The target is a YlxP-like protein from the Terrabacteria group, possibly a single domain of it. Its binding site combines a helical surface with neighbouring strands, and the binder is a 113-residue nanobody. Structures and outcomes here are all computed, with no measured affinity behind them.

Target sequence: MIVAVLRVELRLAGARSLKDKRRVVQSLLDRARREFRVAAAEVDRQDSWRRATLGFACVSAAADHASQILSRVTGLIERETRVELIDYAIEIL

Starting nanobody: EVQLVESGGGVVQPGGSLRLSCVASRITPDLDIVAWYRQTPGNQRDWLATITRKGVARYADSVKGRFTVSRDNAKNTVYLQMNSLRPEDTALYYCRDLIYGYWGQGTLVTVSS

The predicted pose of the binder on its target:
Amino acid sequence: MIVAVLRVELRLAGARSLKDKRRVVQSLLDRARREFRVAAAEVDRQDSWRRATLGFACVSAAADHASQILSRVTGLIERETRVELIDYAIEIL
Amino acid sequence: EVQLVESGGGVVQPGGSLRLSCVASRITPDLDIVAWYRQTPGNQRDWLATITRKGVARYADSVKGRFTVSRDNAKNTVYLQMNSLRPEDTALYYCRDLIYGYWGQGTLVTVSS
Repeated sequence: MIVAVLRVELRLAGARSLKDKRRVVQSLLDRARREFRVAAAEVDRQDSWRRATLGFACVSAAADHASQILSRVTGLIERETRVELIDYAIEIL
Repeated sequence: EVQLVESGGGVVQPGGSLRLSCVASRITPDLDIVAWYRQTPGNQRDWLATITRKGVARYADSVKGRFTVSRDNAKNTVYLQMNSLRPEDTALYYCRDLIYGYWGQGTLVTVSS
């Protein structure tokens, strides 16, 4: 059993309030869960309206498959025009 | 039978530089998130660097500051610039598309006096 995690750091330069940021973040989390069947949450910087730290997790029989799922999540996030991906890390536990 | 094709490997002296290229060899989607790995005989492939479609890069601690990953999306090509090469950098170097999981056959880099 393989467990993999993804941590991403985002900038929301266009966000004008904490509510505005949370709407964008919730949209990304929901889309990742729905499309890739991953666990997803905002895991840090909850009080910042211009930054967000998101965490994602999945299980698989194979490390390559788990990494592929989380790479696809990273791609989904990078295509979101309302955020800028600053950094990311995928780790096999 | 889609393959990624690495090129640019060769023999260099310690302290030298090489630039590796990675391109899709047949009818494939454009490269997306691409990673570089290297492998010595009898060992697992070691991750070196990853670059996203928009150019966000990460590096393994062992190569940070010496290697730079970059891309030219108009040419559908990803590069690995390797500077300050050391004998321990001698390995077979692979690129991999992380969205679809494709690997290349590798390009050999030898760093020796």

Numbering is sequential along each chain and follows no antibody scheme. Arg7 and all residues named from 64 to 90 are the target's, and the rest are the binder's. At the start, CDR3 faces the target's helical Asp64, Gln68, Ser71 and Arg72, CDR1 touches Ser71 and Thr74, and CDR2 spans Glu78 and the strand residue Tyr88. Each step mutates the parent sequence, meaning the best design so far, and is judged against it.

We begin with I33M/Y100F, and predicted binding is much stronger. In CDR1, Met33 keeps isoleucine's contacts with the target's Ser71 and Thr74 and also reaches Tyr88, plausibly because it is longer and more flexible. In CDR3, Phe100 makes a backbone hydrogen bond to Gln68, which tyrosine only grazed. The binder's Asp32 also gains a salt bridge to Arg79. Credit cannot be divided between the mutations, and both are kept.

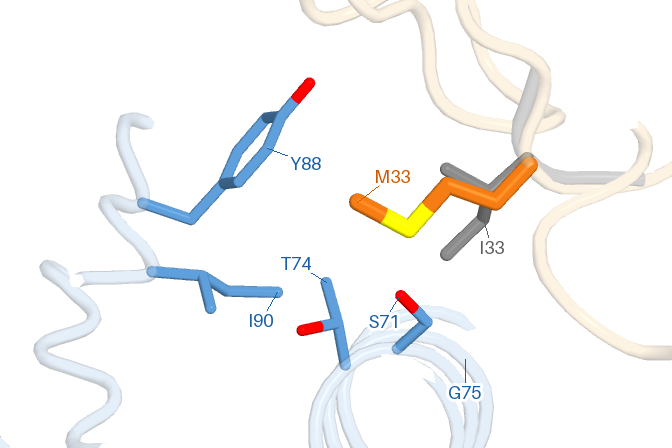
I33M near the target's Ser71, Thr74 and Tyr88, with the old side chain gray, the new one orange and target residues blue. In every panel, a dashed line is a polar contact in that particular model; only those that persist from model to model count as bonds in the text.

R96K, in CDR3, is superior by the score and joins the parent sequence. Lysine preserves the salt bridge to the target's Asp64 but gives up arginine's packing there, and the Asp32 bridge to Arg79 disappears. A positive charge suits this acidic partner, but the contacts do not explain why lysine does better.

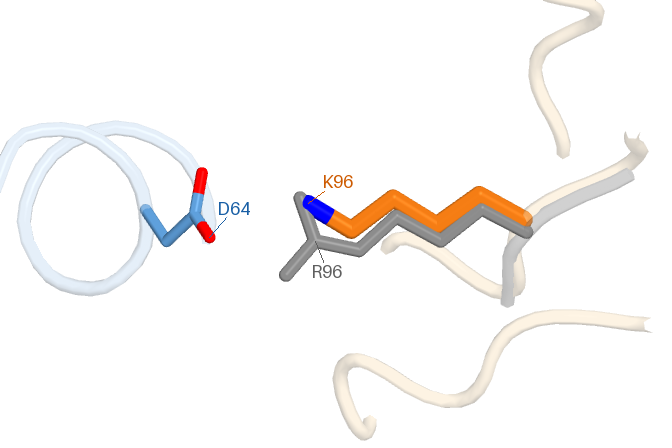
R96K beside the target's Asp64.

With V56I/L98E, predicted binding is weaker. Ile56 in CDR2 adds packing against the target's Leu85 but loses valine's backbone hydrogen bond to Tyr88, and the binder's Thr50 lets go of Tyr88 too. Glu98 in CDR3, like the leucine before it, only brushes the helix. The looser hold on the strand may be the cost, and the parent sequence stands.

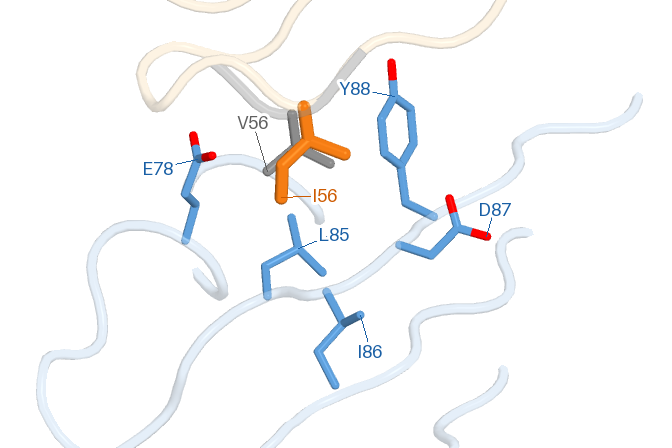
V56I with the target's Leu85, Ile86 and Tyr88.

L98E/F100N is inferior by the score. Asn100 retains the backbone bond to the target's Gln68, which needs no particular side chain, while Glu98 finds no firm partner. Asp32 regains its bridge to Arg79, yet Thr50 again loses Tyr88. Glu98 is common to both steps with that loss, making it a suspect.

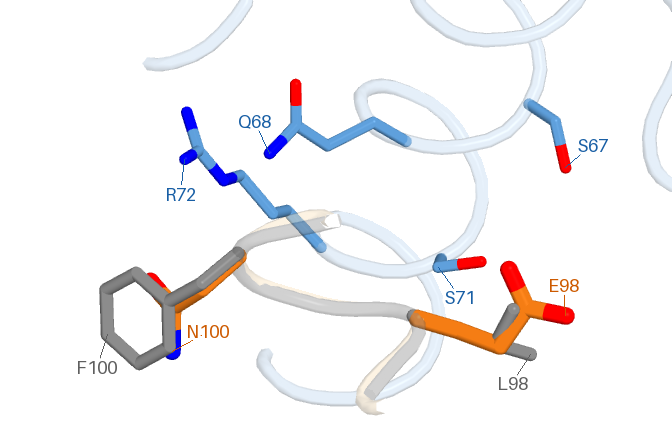
F100N and L98E near the target's Ser67, Gln68, Ser71 and Arg72.

R58V/L98W makes predicted binding much weaker, and the complex cannot be modelled with confidence. In the parent sequence, CDR2's Arg58 lies against the target's Tyr88 and Ala89 and hydrogen-bonds to the Tyr88 backbone. Valine is short and has no side-chain donor, while tryptophan adds considerable bulk by the helix. Either could be responsible.

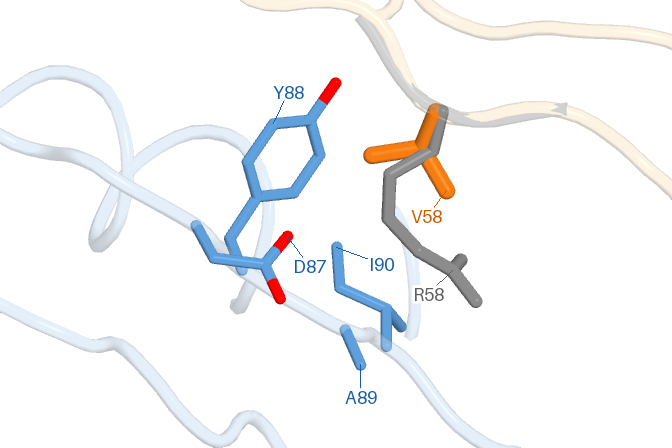
R58V laid onto the earlier design's pose, near the target's Tyr88 and Ala89.

For L98F alone, predicted binding is weaker. The ring packs against the target's Ser71, which leucine hardly reached, but the binder's Ile99 loses its own contact there and Arg53 loses a backbone bond to Glu78. The new contact seems to come at the expense of existing ones.

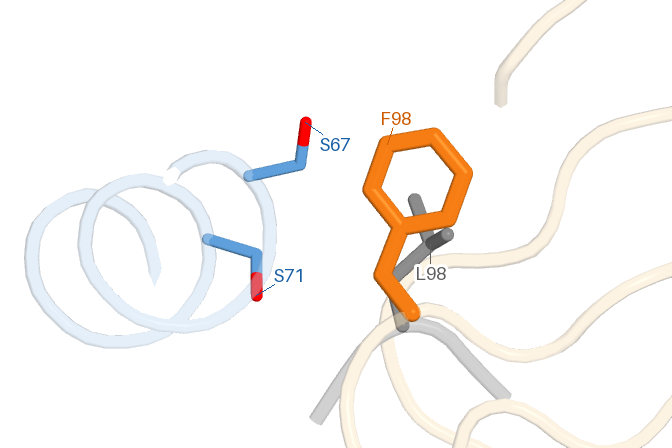
L98F beside the target's Ser67 and Ser71.

R53N/I99L is far inferior by the score. Asn53 in CDR2 no longer makes the backbone bond to the target's Glu78. Leu99 still touches Arg72, but lacks isoleucine's packing on Ser71 and its backbone bonds to Gln68 and Arg72. Two loops loosen together, so neither mutation can take the blame alone.

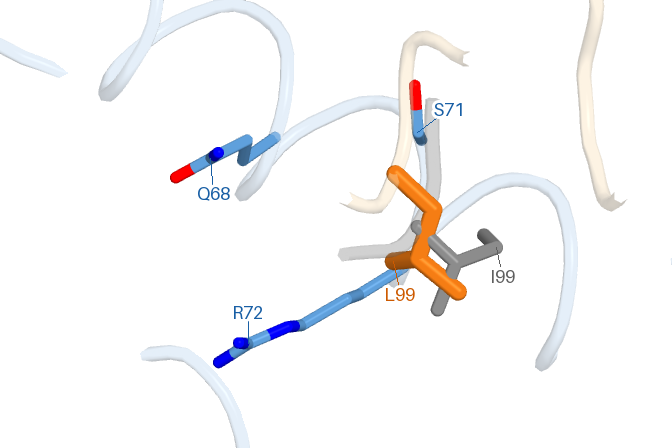
I99L with the target's Gln68, Ser71 and Arg72.

Predicted binding is also much weaker for T52R/I99V, which yields no reliable pose. CDR2's Thr52 normally fits against the target's Glu78 and Tyr88 and hydrogen-bonds to the glutamate. Arginine offers a complementary charge but may be too large for that space, and Val99 has less surface to offer the helix.

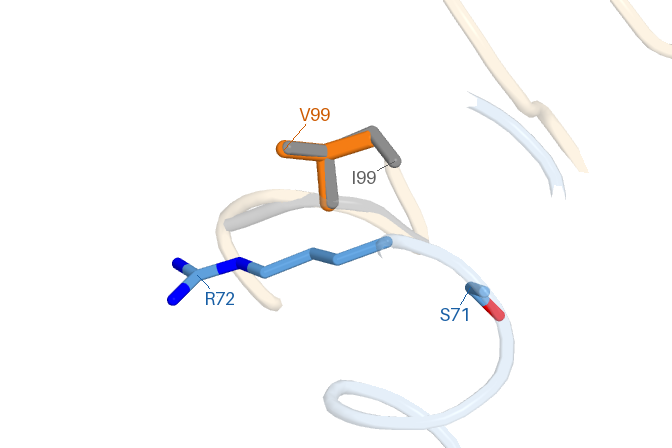
I99V laid onto the earlier design's pose, beside the target's Ser71 and Arg72.

L98F/I99D comes out far inferior by the score, with the binder's placement uncertain. Phe98 alone cost less, which suggests that Asp99 adds to the damage. An acid might seem a natural partner for the target's Arg72, but it replaces a hydrophobic side chain that packs there, and burying a charge is costly.

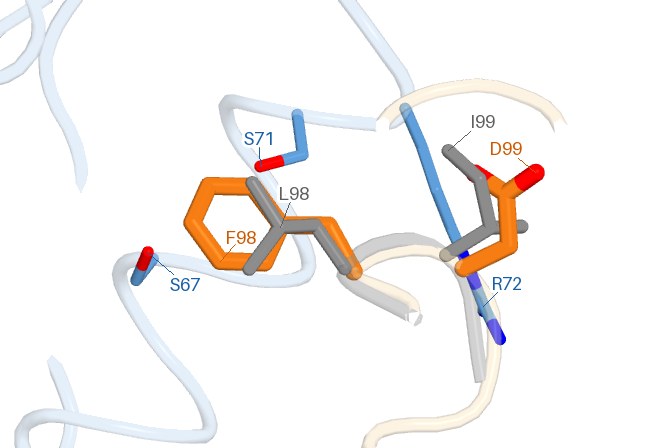
I99D and L98F laid onto the earlier design's pose, near the target's Ser67, Ser71 and Arg72.

M33V/L98E gives much weaker predicted binding and no trustworthy model of the complex. Valine is probably too short to span the target's Ser71, Thr74 and Tyr88 as methionine does. The accompanying Glu98 prevents a clean attribution.

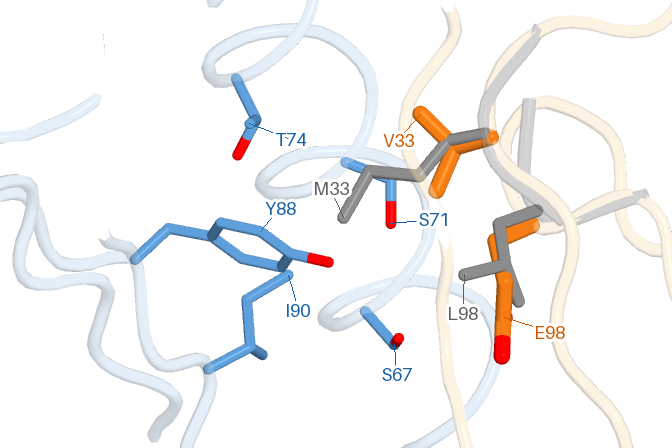
M33V and L98E laid onto the earlier design's pose, near the target's Ser71, Thr74 and Tyr88.

With I99F/F100N, predicted binding is stronger, and the pair enters the parent sequence. Phe99 packs on the target's Arg72, a common partner for aromatic rings, and its backbone now bonds to Ser71 as well as Gln68 and Arg72. Leu98 gains a backbone bond to Ser71, while Asn100 barely meets Gln68. In exchange, Arg53 and Arg58 lose their bonds to Glu78 and Tyr88, and Arg58 nears the like-charged Arg7. A better-seated CDR3 may outweigh these losses, though neither mutation is isolated here.

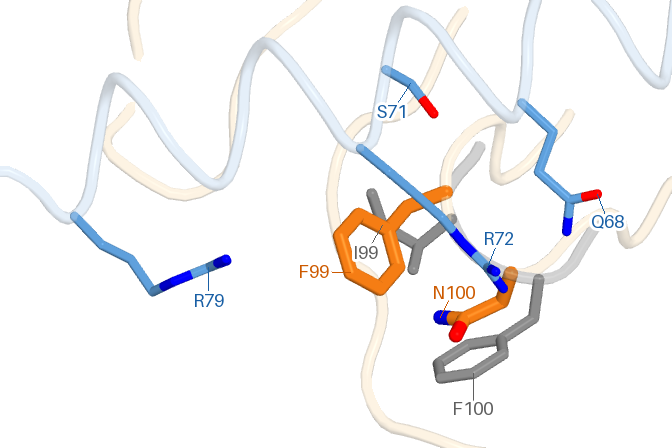
I99F and F100N near the target's Gln68, Ser71, Arg72 and Arg79.

R58S is far inferior by the score. Serine removes the potential repulsion with the target's Arg7 and still touches Tyr88, but no longer packs on Ala89. Arginine's long side chain appears to be worth more along this strand than its charge costs.

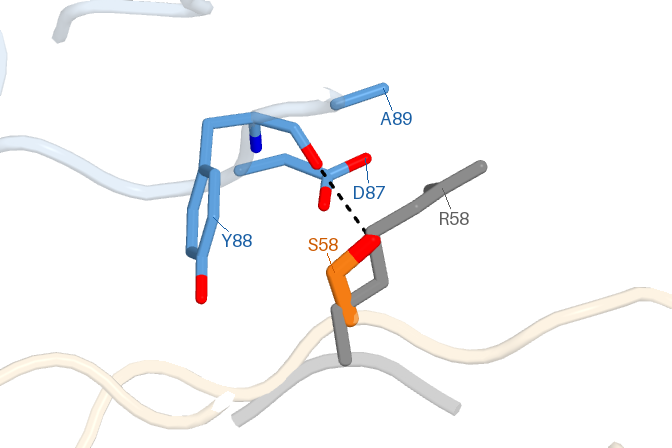
R58S beside the target's Asp87, Tyr88 and Ala89.

On the updated parent sequence, V56I/L98E again gives weaker predicted binding. This time Ile56 reaches the target's Leu85 and keeps the backbone bond to Tyr88. Glu98 hydrogen-bonds to Ser67 but gives up leucine's packing and backbone bond at Ser71, and Phe99 loses its bond to Ser71 too. That points tentatively to CDR3 as the source of the loss.

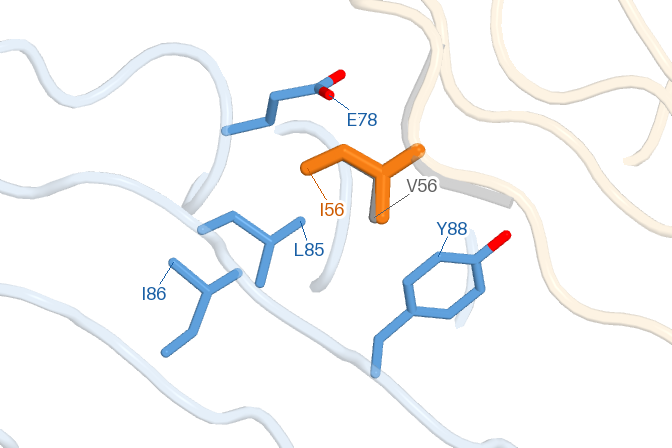
V56I near the target's Glu78, Leu85 and Tyr88.

R58S/L98E is inferior by the score, though less severely than R58S alone. The interface shifts: Ser58 bonds to the target's backbone at Tyr88 and Ile90, the Glu98 backbone bonds to Gln68 and Arg72, and the framework's Tyr37 and Trp47 meet the helix. Meanwhile Met33 and Thr50 stop packing on Tyr88, and Lys54 loses a bond to Glu78. The new contacts apparently do not make up for these.

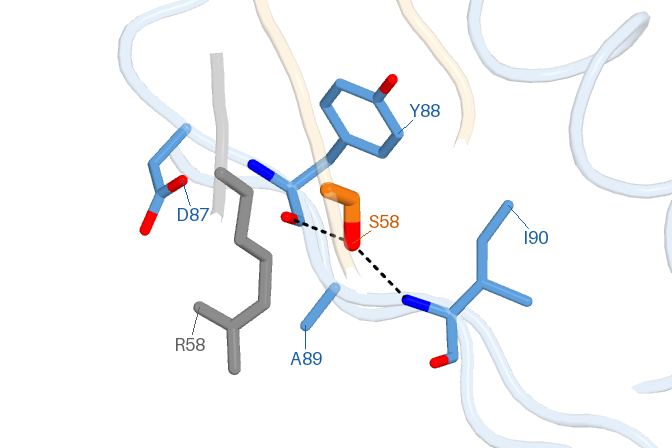
R58S with the target's Tyr88, Ala89 and Ile90.

Under V56Y/N100I, predicted binding is much weaker, and no dependable pose emerges. Tyrosine may crowd the place where compact Val56 meets the target's Tyr88. Asn100 had little contact to lose, but an effect of isoleucine on the loop cannot be excluded.

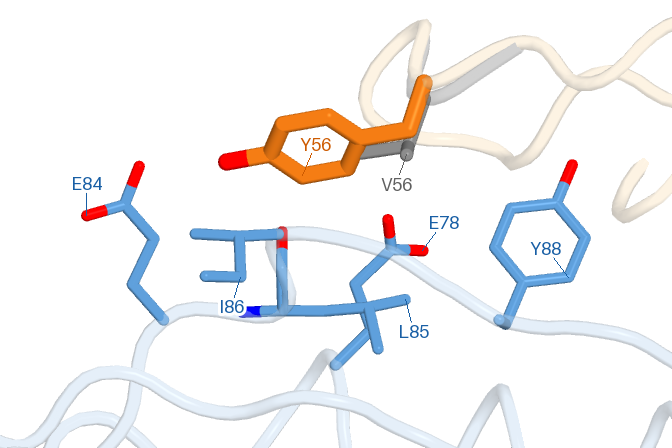
V56Y laid onto the earlier design's pose, near the target's Glu78, Leu85 and Tyr88.

F99V leaves predicted binding weaker. Valine packs on the target's Ser71 and Arg72, but of this position's backbone bonds only the one to Arg72 survives, and Leu98 loses its bond to Ser71. Arg53 and Arg58 recover their earlier bonds without rescuing the design. This single mutation supports the idea that the phenylalanine helps seat CDR3.

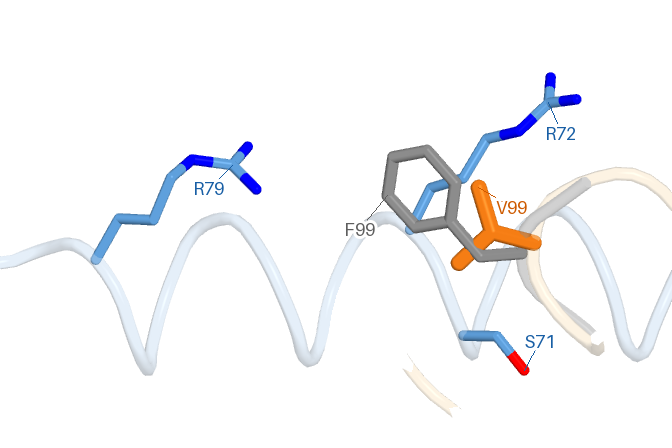
F99V beside the target's Ser71, Arg72 and Arg79.

M33I/K54L is far inferior by the score. Ile33 touches only the target's Ser71, losing Thr74 and Tyr88. In CDR2, Leu54 keeps its backbone bond and packing at Glu78, but cannot replace the bond from lysine's side chain to that residue's backbone. Leu98 and Phe99 also lose their bonds to Ser71. Both mutations remove contacts, so both may contribute.

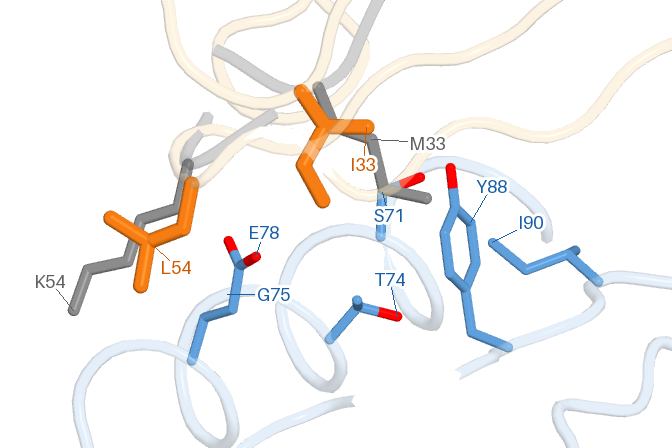
M33I and K54L near the target's Ser71, Thr74, Glu78 and Tyr88.

With K96H, predicted binding is about the same, and Lys96 stays. Histidine, shorter and mostly neutral, gives up the salt bridge and scarcely touches the target's Asp64. Met33 gains packing on Ile90 and Arg58 regains its bond to Tyr88, which may compensate. The salt bridge therefore looks dispensable.

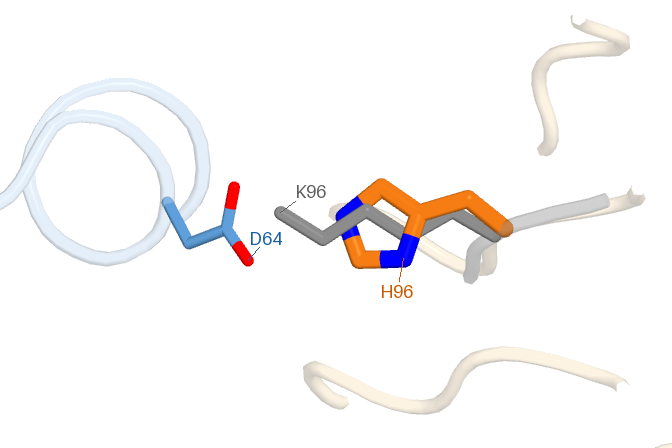
K96H beside the target's Asp64.

The best design overall carries I33M/R96K/I99F/Y100N. Its predicted binding is much stronger than the starting nanobody's, and its interface is modelled with confidence.

Final sequence: EVQLVESGGGVVQPGGSLRLSCVASRITPDLDMVAWYRQTPGNQRDWLATITRKGVARYADSVKGRFTVSRDNAKNTVYLQMNSLRPEDTALYYCKDLFNGYWGQGTLVTVSS

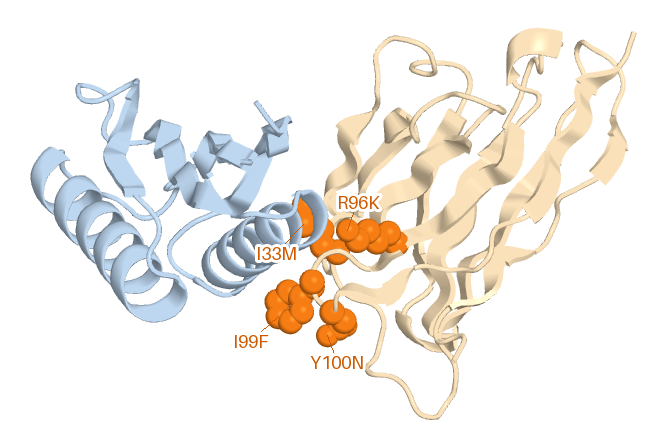
The whole final complex, with the target pale blue, the binder pale orange and side chains that differ from the start as orange spheres.

The predictions favor a binder that holds the target's helix and strand together. On the strand, Tyr88 is the hub, contacted by the binder's Met33, Thr50, Thr52, Val56 and Arg58. The favored pattern is a long, flexible hydrophobe at 33, compact side chains at 52 and 56, and a long arginine at 58, even with Arg7 nearby. Thr52 and Lys54 supply hydrogen bonds to the target's Glu78. The evidence for 33, 52, 54 and 56 comes from paired mutations and is less certain.

On the helix, the predictions favor leucine at 98 and phenylalanine at 99, with the ring against the target's Arg72 and the loop backbone bonded to Gln68, Ser71 and Arg72. Near Asp64, which the framework's Trp103 also contacts, lysine or histidine serves at 96, and position 100 needs little direct contact. The changes to avoid, by these predictions, are shortening 33, 58 or 99, adding bulk at 52, 56 or 98, and placing acids at 98 or 99, especially where the hold on Tyr88 or Ser71 suffers.